The target is a transmembrane protein from Hyphomicrobiales, or possibly one domain of it.

Target sequence: MTQLEYDNIFEAITGDPIEAADLTLRSDLVNTLVAIFKERGWKNADIGAALDIPQSRVSELVRGKIAVLSVQKLFGYLAVLGYRFKPSLDGNHHVVCRVEEKQKEAA

Starting minibinder sequence: PLFEAARLIKKLGKEGGLSEEMAEKIIEKLAEHPSPIQFKILVLLDALQAEKNKEKKKMVLEVILDYLERQ

Folding the sequences together gives this model.
């Protein structure tokens, strides 16, 4: 009997677990970026300047248009902001992901 | 994000054969949640726009309501 509850709400859209994982990660990354923008008090002009992208791309990003926001692009935005992700397998066979934070240089 | 999410819920609900009453119920429940939850649902709704299966659109919207009621 199929459970009525989804642990990952994107599984409701797709039966392909790779596609569901892709959509979930896009959602998590765009949510993280938007939270960073809000915490920093950035308006769309500030976001565009910080990421060096046109306002049309900023609009897609802040609206969470994940159909046009690949995981690669979203990680790239985080990298520009100084966040680098290092997934690995530790000595106890746990997959871990370290986040390295680099200082943002003044423009 | 509530305004944009409400617009999509009405649009996708109509496309999926969901009653206007049910669409308004989903919007009302979503409005009770904080902004991060509203944005997560907006992201999901935006992705759902590519879905062509009418019954699946309706089913996903019903899953959204259930999710919101459990939060």
């Amino acid at each position: 009997m199929t459970q009525l509850e989804y642990d990952n709400i994107f599984e409701a859209i797709t039966g392909d677990p790779i596609e569901a994982a892709d959509l979930t990660l896009r959602s998590d990354l765009v949510n993280t970026l938007v939270a960073i923008f809000k915490e920093r008090g950035w308006k769309n002009a500030d976001i565009g300047a910080a990421l060096d992208i046109p306002q049309s791309r900023v609009s897609e990003l802040v609206r969470g248009k994940i159909a046009v926001l690949s995981v690669q692009k979203l990680f790239g935005y985080l990298a520009v902001l100084g966040y680098r992700f290092k997934p690995s397998l530790d000595g106890n066979h746990h997959v871990v992901c370290r986040v390295e934070e680099k200082q943002k240089e003044a423009a | 994000p509530l305004f944009e999410a409400a617009r999509l819920i009405k649009k996708l609900g109509k496309e999926g054969g969901l009653s206007e009453e049910m669409a308004e119920k989903i919007i009302e429940k979503l409005a009770e949640h904080p902004s991060p939850i509203q944005f997560k649902i907006l992201v999901l709704l935006d992705a759902l726009q590519a879905e062509k299966n009418k019954e699946k659109k309706k089913m996903v919207l019903e899953v959204i309501l259930d999710y919101l009621e459990r939060q």

Every structure and ranking here comes from prediction, and none from measurement.

The first round changes V to M at position 43, in the binder's third helix, and the variant ranks far better than the start. Valine already lies against target S27, G64 and I66. Methionine keeps these partners and also reaches V30, while binder P36 gains a backbone hydrogen bond to target N31. The longer, flexible side chain probably fills space that valine cannot. This variant becomes the parent, the design on which further substitutions are made.

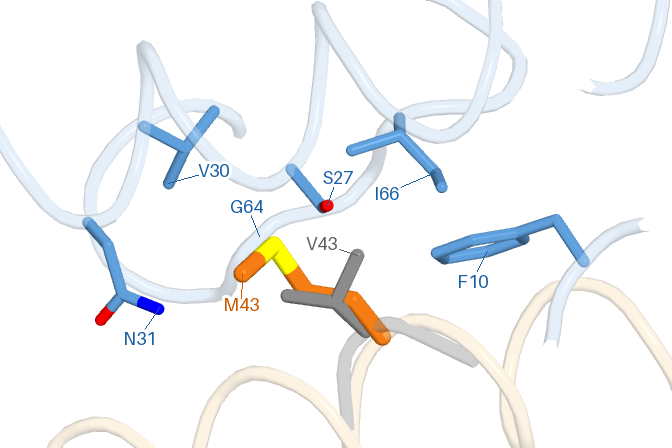
V to M at position 43, with the old side chain gray, the new one orange, and target F10, S27, V30, N31, G64 and I66 blue. Only one of the repeated predictions is pictured each time, with dashes for its possible hydrogen bonds; the discussion ignores those that don't recur across predictions.

Round two pairs F to H at position 39 with A to F at position 47, both in helix 3, and scores below the parent. Histidine trades phenylalanine's broad contact with target V30, N31, V34, R63 and G64 for a hydrogen bond to N31. The new F47 reaches target L23, I66 and A67, but in helix 4, binder K56 lets go of target I13 and binder V60 loses target A12. Lost nonpolar packing at 39 or crowding at 47 could be responsible, and neither substitution is kept.

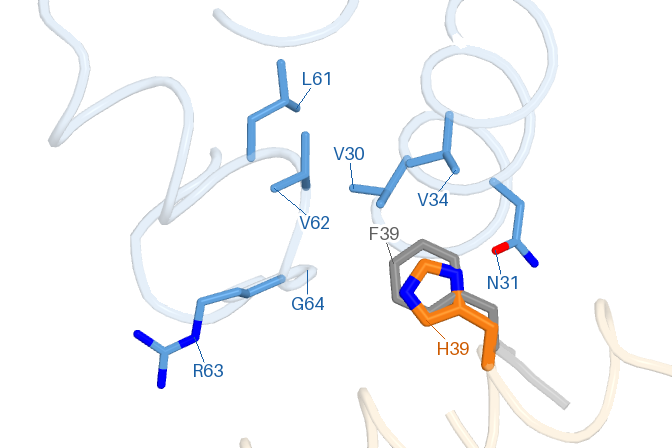
F to H at position 39, with target V30, N31, V34, R63 and G64 among the residues shown.

Next, D to N at position 66, in helix 4, is predicted to be neutral. Aspartate only grazes target L4 and E5, whereas asparagine settles against L4. Removing a negative charge near E5 seems to achieve little while the side chain remains polar, and the parent stays.

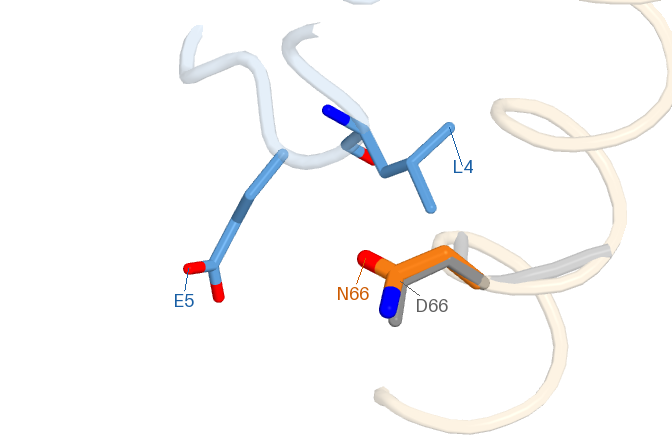
D to N at position 66, beside target L4 and E5.

In round four, I to V at position 64, also in helix 4, ranks better and is carried forward. Neither side chain makes a lasting contact with the target, so the contacts do not explain the gain. An effect on how the binder's own helices fit together is one possibility.

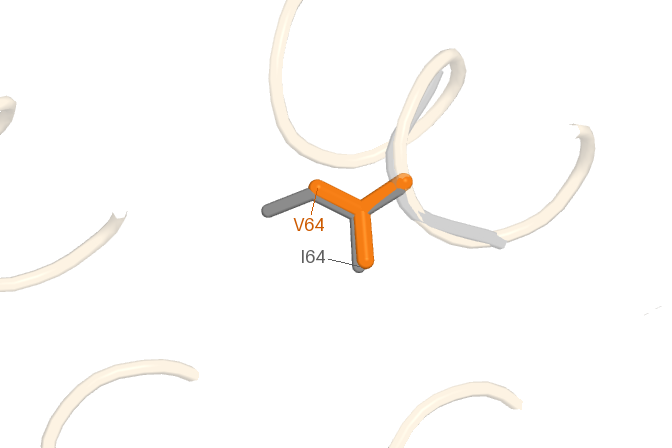
I to V at position 64, with no target residue near enough to be shown.

Back in helix 3, A to V at position 47 is predicted to be beneficial. Alanine hardly reaches target I13, but valine rests against I13, L23 and I66, although binder K40 loses its contact with target F10. A compact, branched hydrocarbon appears well matched to this aliphatic patch, and the helix 4 contacts lost in the variant containing F47 survive here. V47 joins the parent.

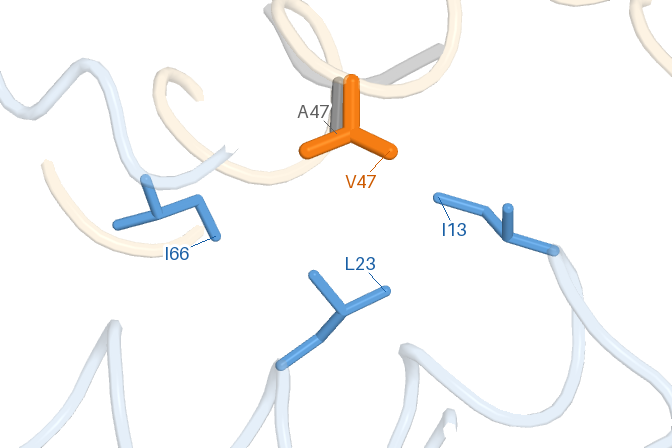
A to V at position 47, among target I13, L23 and I66.

Round six tries F to M at position 39, which ranks about level with the parent. The ring covers target V30, V34, R63 and G64, while methionine touches N31 and R63. The smaller footprint carries no evident cost, which suggests that a flexible nonpolar chain can stand in for the aromatic ring. The parent keeps F39.

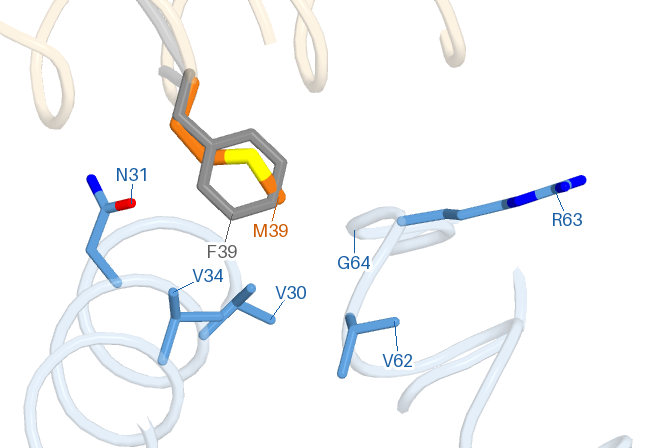
F to M at position 39, facing target V30, N31, V34, V62, R63 and G64.

At the same site, F to Y at position 39 scores below the parent. Of phenylalanine's target partners, tyrosine retains only V34, giving up V30, R63 and G64. The added hydroxyl probably finds neither room nor a good hydrogen bond partner and displaces the ring. Given that methionine is tolerated, the site seems to prefer a side chain without a polar tip. Tyrosine is dropped.

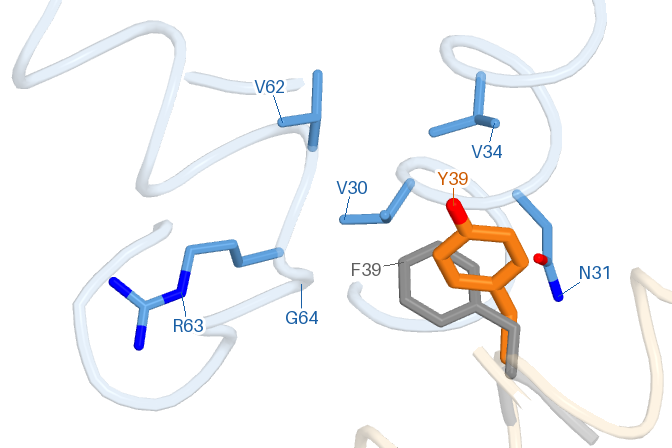
F to Y at position 39, facing target V30, N31, V34, V62, R63 and G64.

Round eight combines L to A at position 44, in helix 3, with D to V at position 66, in helix 4, and the pair ranks better. Leucine touches target I9, F10 and I13, whereas alanine keeps only F10, and binder V47 also loses target I13. Meanwhile V66 lies against target L4 and E5, where the parent's aspartate has no stable contact. The new packing may outweigh what is lost around position 44, but this round alone cannot divide the credit. Both substitutions pass into the parent.

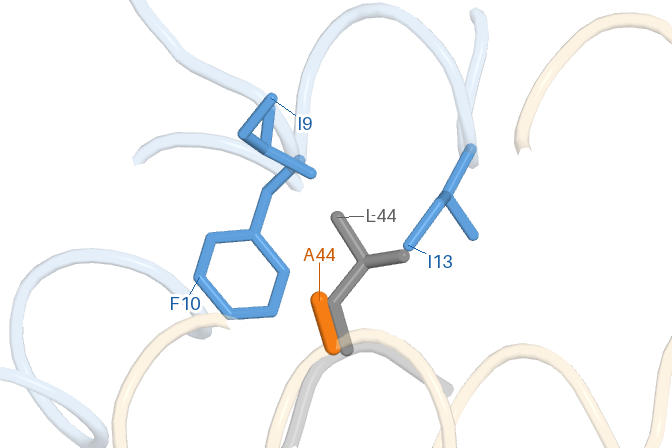
L to A at position 44, next to target I9, F10 and I13.

With K to T at position 40, in helix 3, the ranking is essentially unchanged. Lysine forms a salt bridge with target D28, and the shorter threonine instead makes a hydrogen bond to target N31. One polar interaction may compensate for the other, or neither may contribute much. K40 stays.

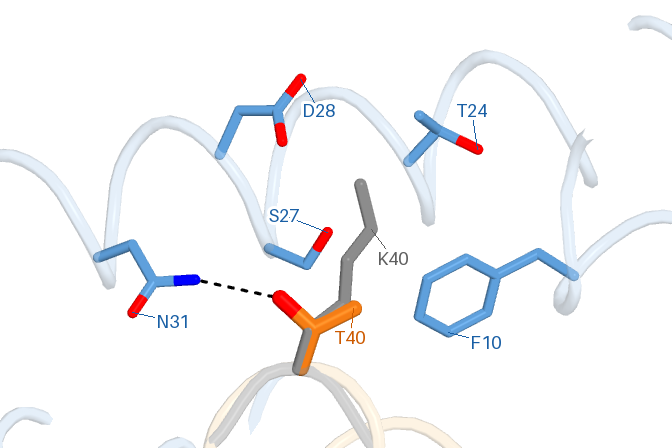
K to T at position 40, near target F10, T24, S27, D28 and N31.

Round ten, V to A at position 63 in helix 4, is predicted to be neutral. Valine sits among target L4, Y6, I9 and A12, and alanine holds on to L4 and Y6 alone. At the same time, binder M59 and E62 come into contact with target L4, which may make up for the missing methyl groups. The parent retains valine.

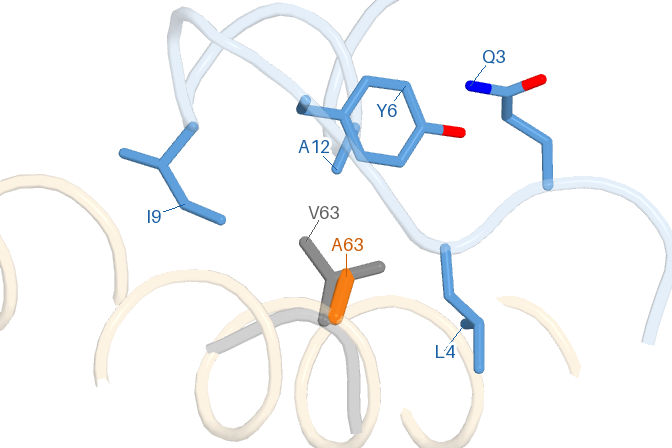
V to A at position 63, surrounded by target Q3, L4, Y6, I9 and A12.

Round eleven makes V to E at position 47, in helix 3, together with V to W at position 60, in helix 4, and scores far below the parent. In the parent, V47 meets target L23 and I66, and V60 meets target A12 and I13. The variant cannot be placed reliably on the target, so its contacts are unknown. Burying a carboxylate among aliphatic side chains is generally costly, and tryptophan may be too large for a space that suits valine. Either or both could be at fault, and the pair is discarded.

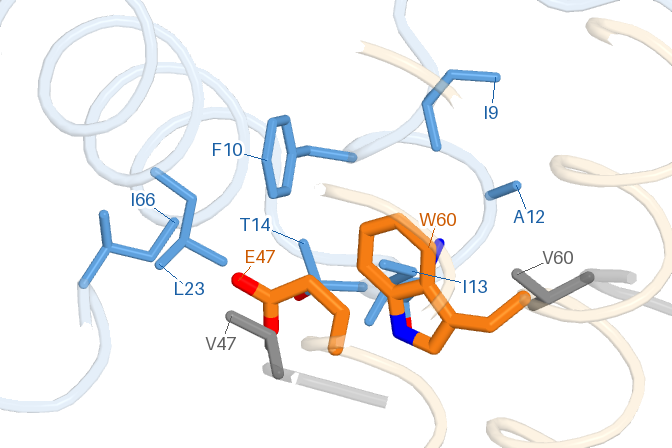
V to E at position 47 and V to W at position 60, with the variant overlaid on the parent's pose near target I9, F10, A12, I13, T14, L23 and I66.

Changing K to A at position 56, in helix 4, is predicted to be deleterious. Lysine lies along target I13 and donates a hydrogen bond to its backbone, while alanine makes no persistent contact. I13 is at the end of a target helix, where exposed carbonyls tend to welcome a positively charged donor. The drop may reflect the lost bond, the lost packing or both, and K56 is kept.

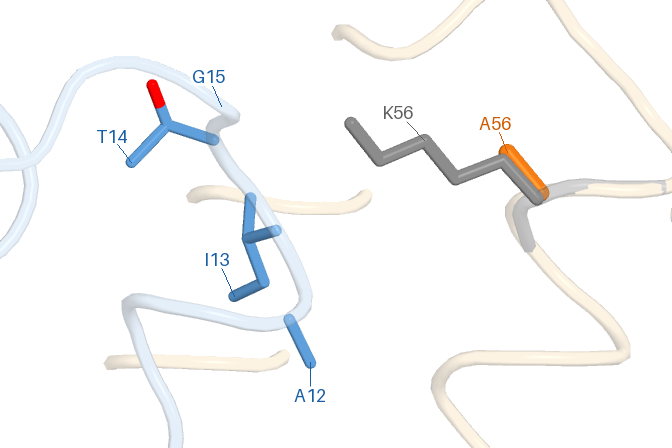
K to A at position 56, alongside target A12, I13, T14 and G15.

Round thirteen repeats F to M at position 39, now in a parent carrying A44 and V66, and the two designs score about the same. Phenylalanine here touches target V30, N31, V34, R63 and G64, and methionine again keeps to N31 and R63. The tolerance for methionine therefore holds in both backgrounds, but F39 remains in place.

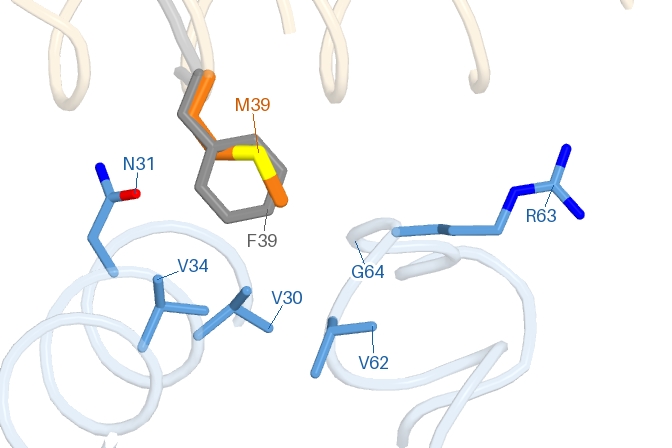
F to M at position 39, shown against target V30, N31, V34, V62, R63 and G64.

In helix 3, A to F at position 44 ranks neither better nor worse. The ring extends alanine's contact with target F10 to I9 and I13. Binder V47 and L48 also pick up target I13, and binder M59 reaches target L4, while binder V60 loses I13. There is evidently room for a large side chain, but the added contacts bring no net advantage, so the substitution is not adopted.

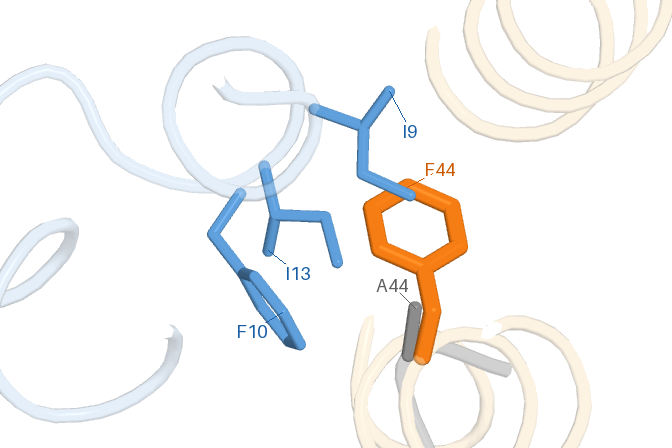
A to F at position 44, next to target I9, F10 and I13.

Round fifteen, E to V at position 62 in helix 4, scores level with the parent. Glutamate merely brushes target L4, and valine makes fuller contact with it. Binder V63 and V66 already touch that leucine, so further nonpolar cover may be redundant. E62 is retained.

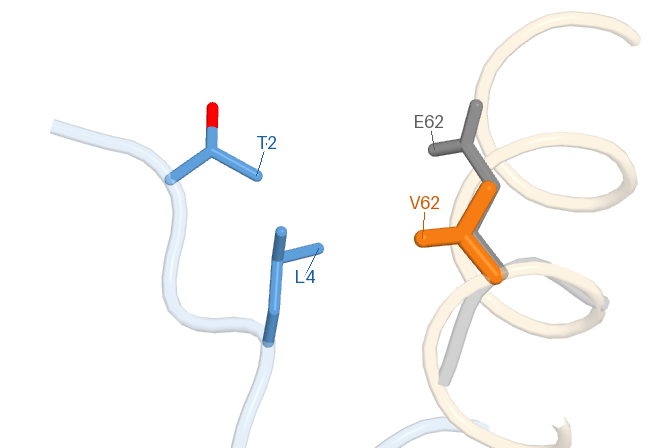
E to V at position 62, close to target T2 and L4.

Round sixteen changes A to L at position 44, restoring the starting residue, and is predicted to be neutral. Leucine adds target I9 and I13 to alanine's contact with F10, and binder V47 regains target I13. This variant separates the substitutions of round eight: with V66 present, leucine and alanine rank alike, so that earlier gain most likely belongs to D to V at position 66. The parent keeps A44.

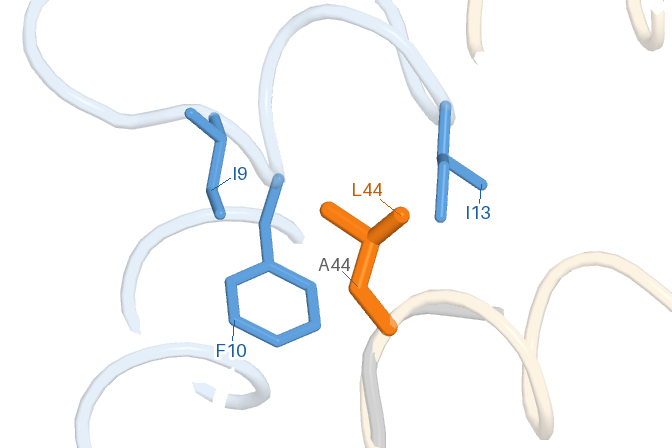
A to L at position 44, next to target I9, F10 and I13.

The best design overall is the parent formed in round eight, which carries M43, A44, V47, V64 and V66. It ranks far better than the start, and its interface is predicted with confidence.

Final sequence: PLFEAARLIKKLGKEGGLSEEMAEKIIEKLAEHPSPIQFKILMALDVLQAEKNKEKKKMVLEVVLVYLERQ

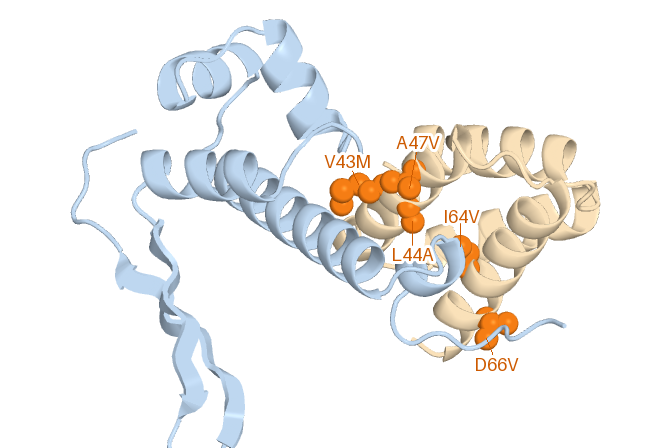
The whole final complex, with the target pale blue, the binder pale orange and the side chains that differ from the start as orange spheres.

Against this target, the predictions favor a largely nonpolar face on binder helices 3 and 4. In helix 3, they favor a long, flexible methionine at 43 to reach target V30 as well as S27, G64 and I66, and a compact valine at 47 against target L23 and I66. Position 39 does best with phenylalanine or methionine, near target N31 and R63. In helix 4, they favor lysine at 56 for the backbone of target I13, and valine over aspartate at 66, beside target L4 and E5. Valine is also preferred to isoleucine at binder position 64, for reasons the interface does not reveal.

The modelled interface further includes binder V60 against target A12 and I13, a salt bridge from binder D46 to target K65, and binder Y67 and R70 against target I9 and E5 respectively, though none of these is varied on its own. Binder positions 40, 44, 62 and 63 tolerate the alternatives tried, and extra contact at 44 or 62 earns no better rank. The predictions argue against tyrosine at 39 and alanine at 56. They also disfavor histidine at 39 combined with phenylalanine at 47 and, most strongly, glutamate at 47 combined with tryptophan at 60, which suggests keeping polar groups and added bulk away from these nonpolar sites.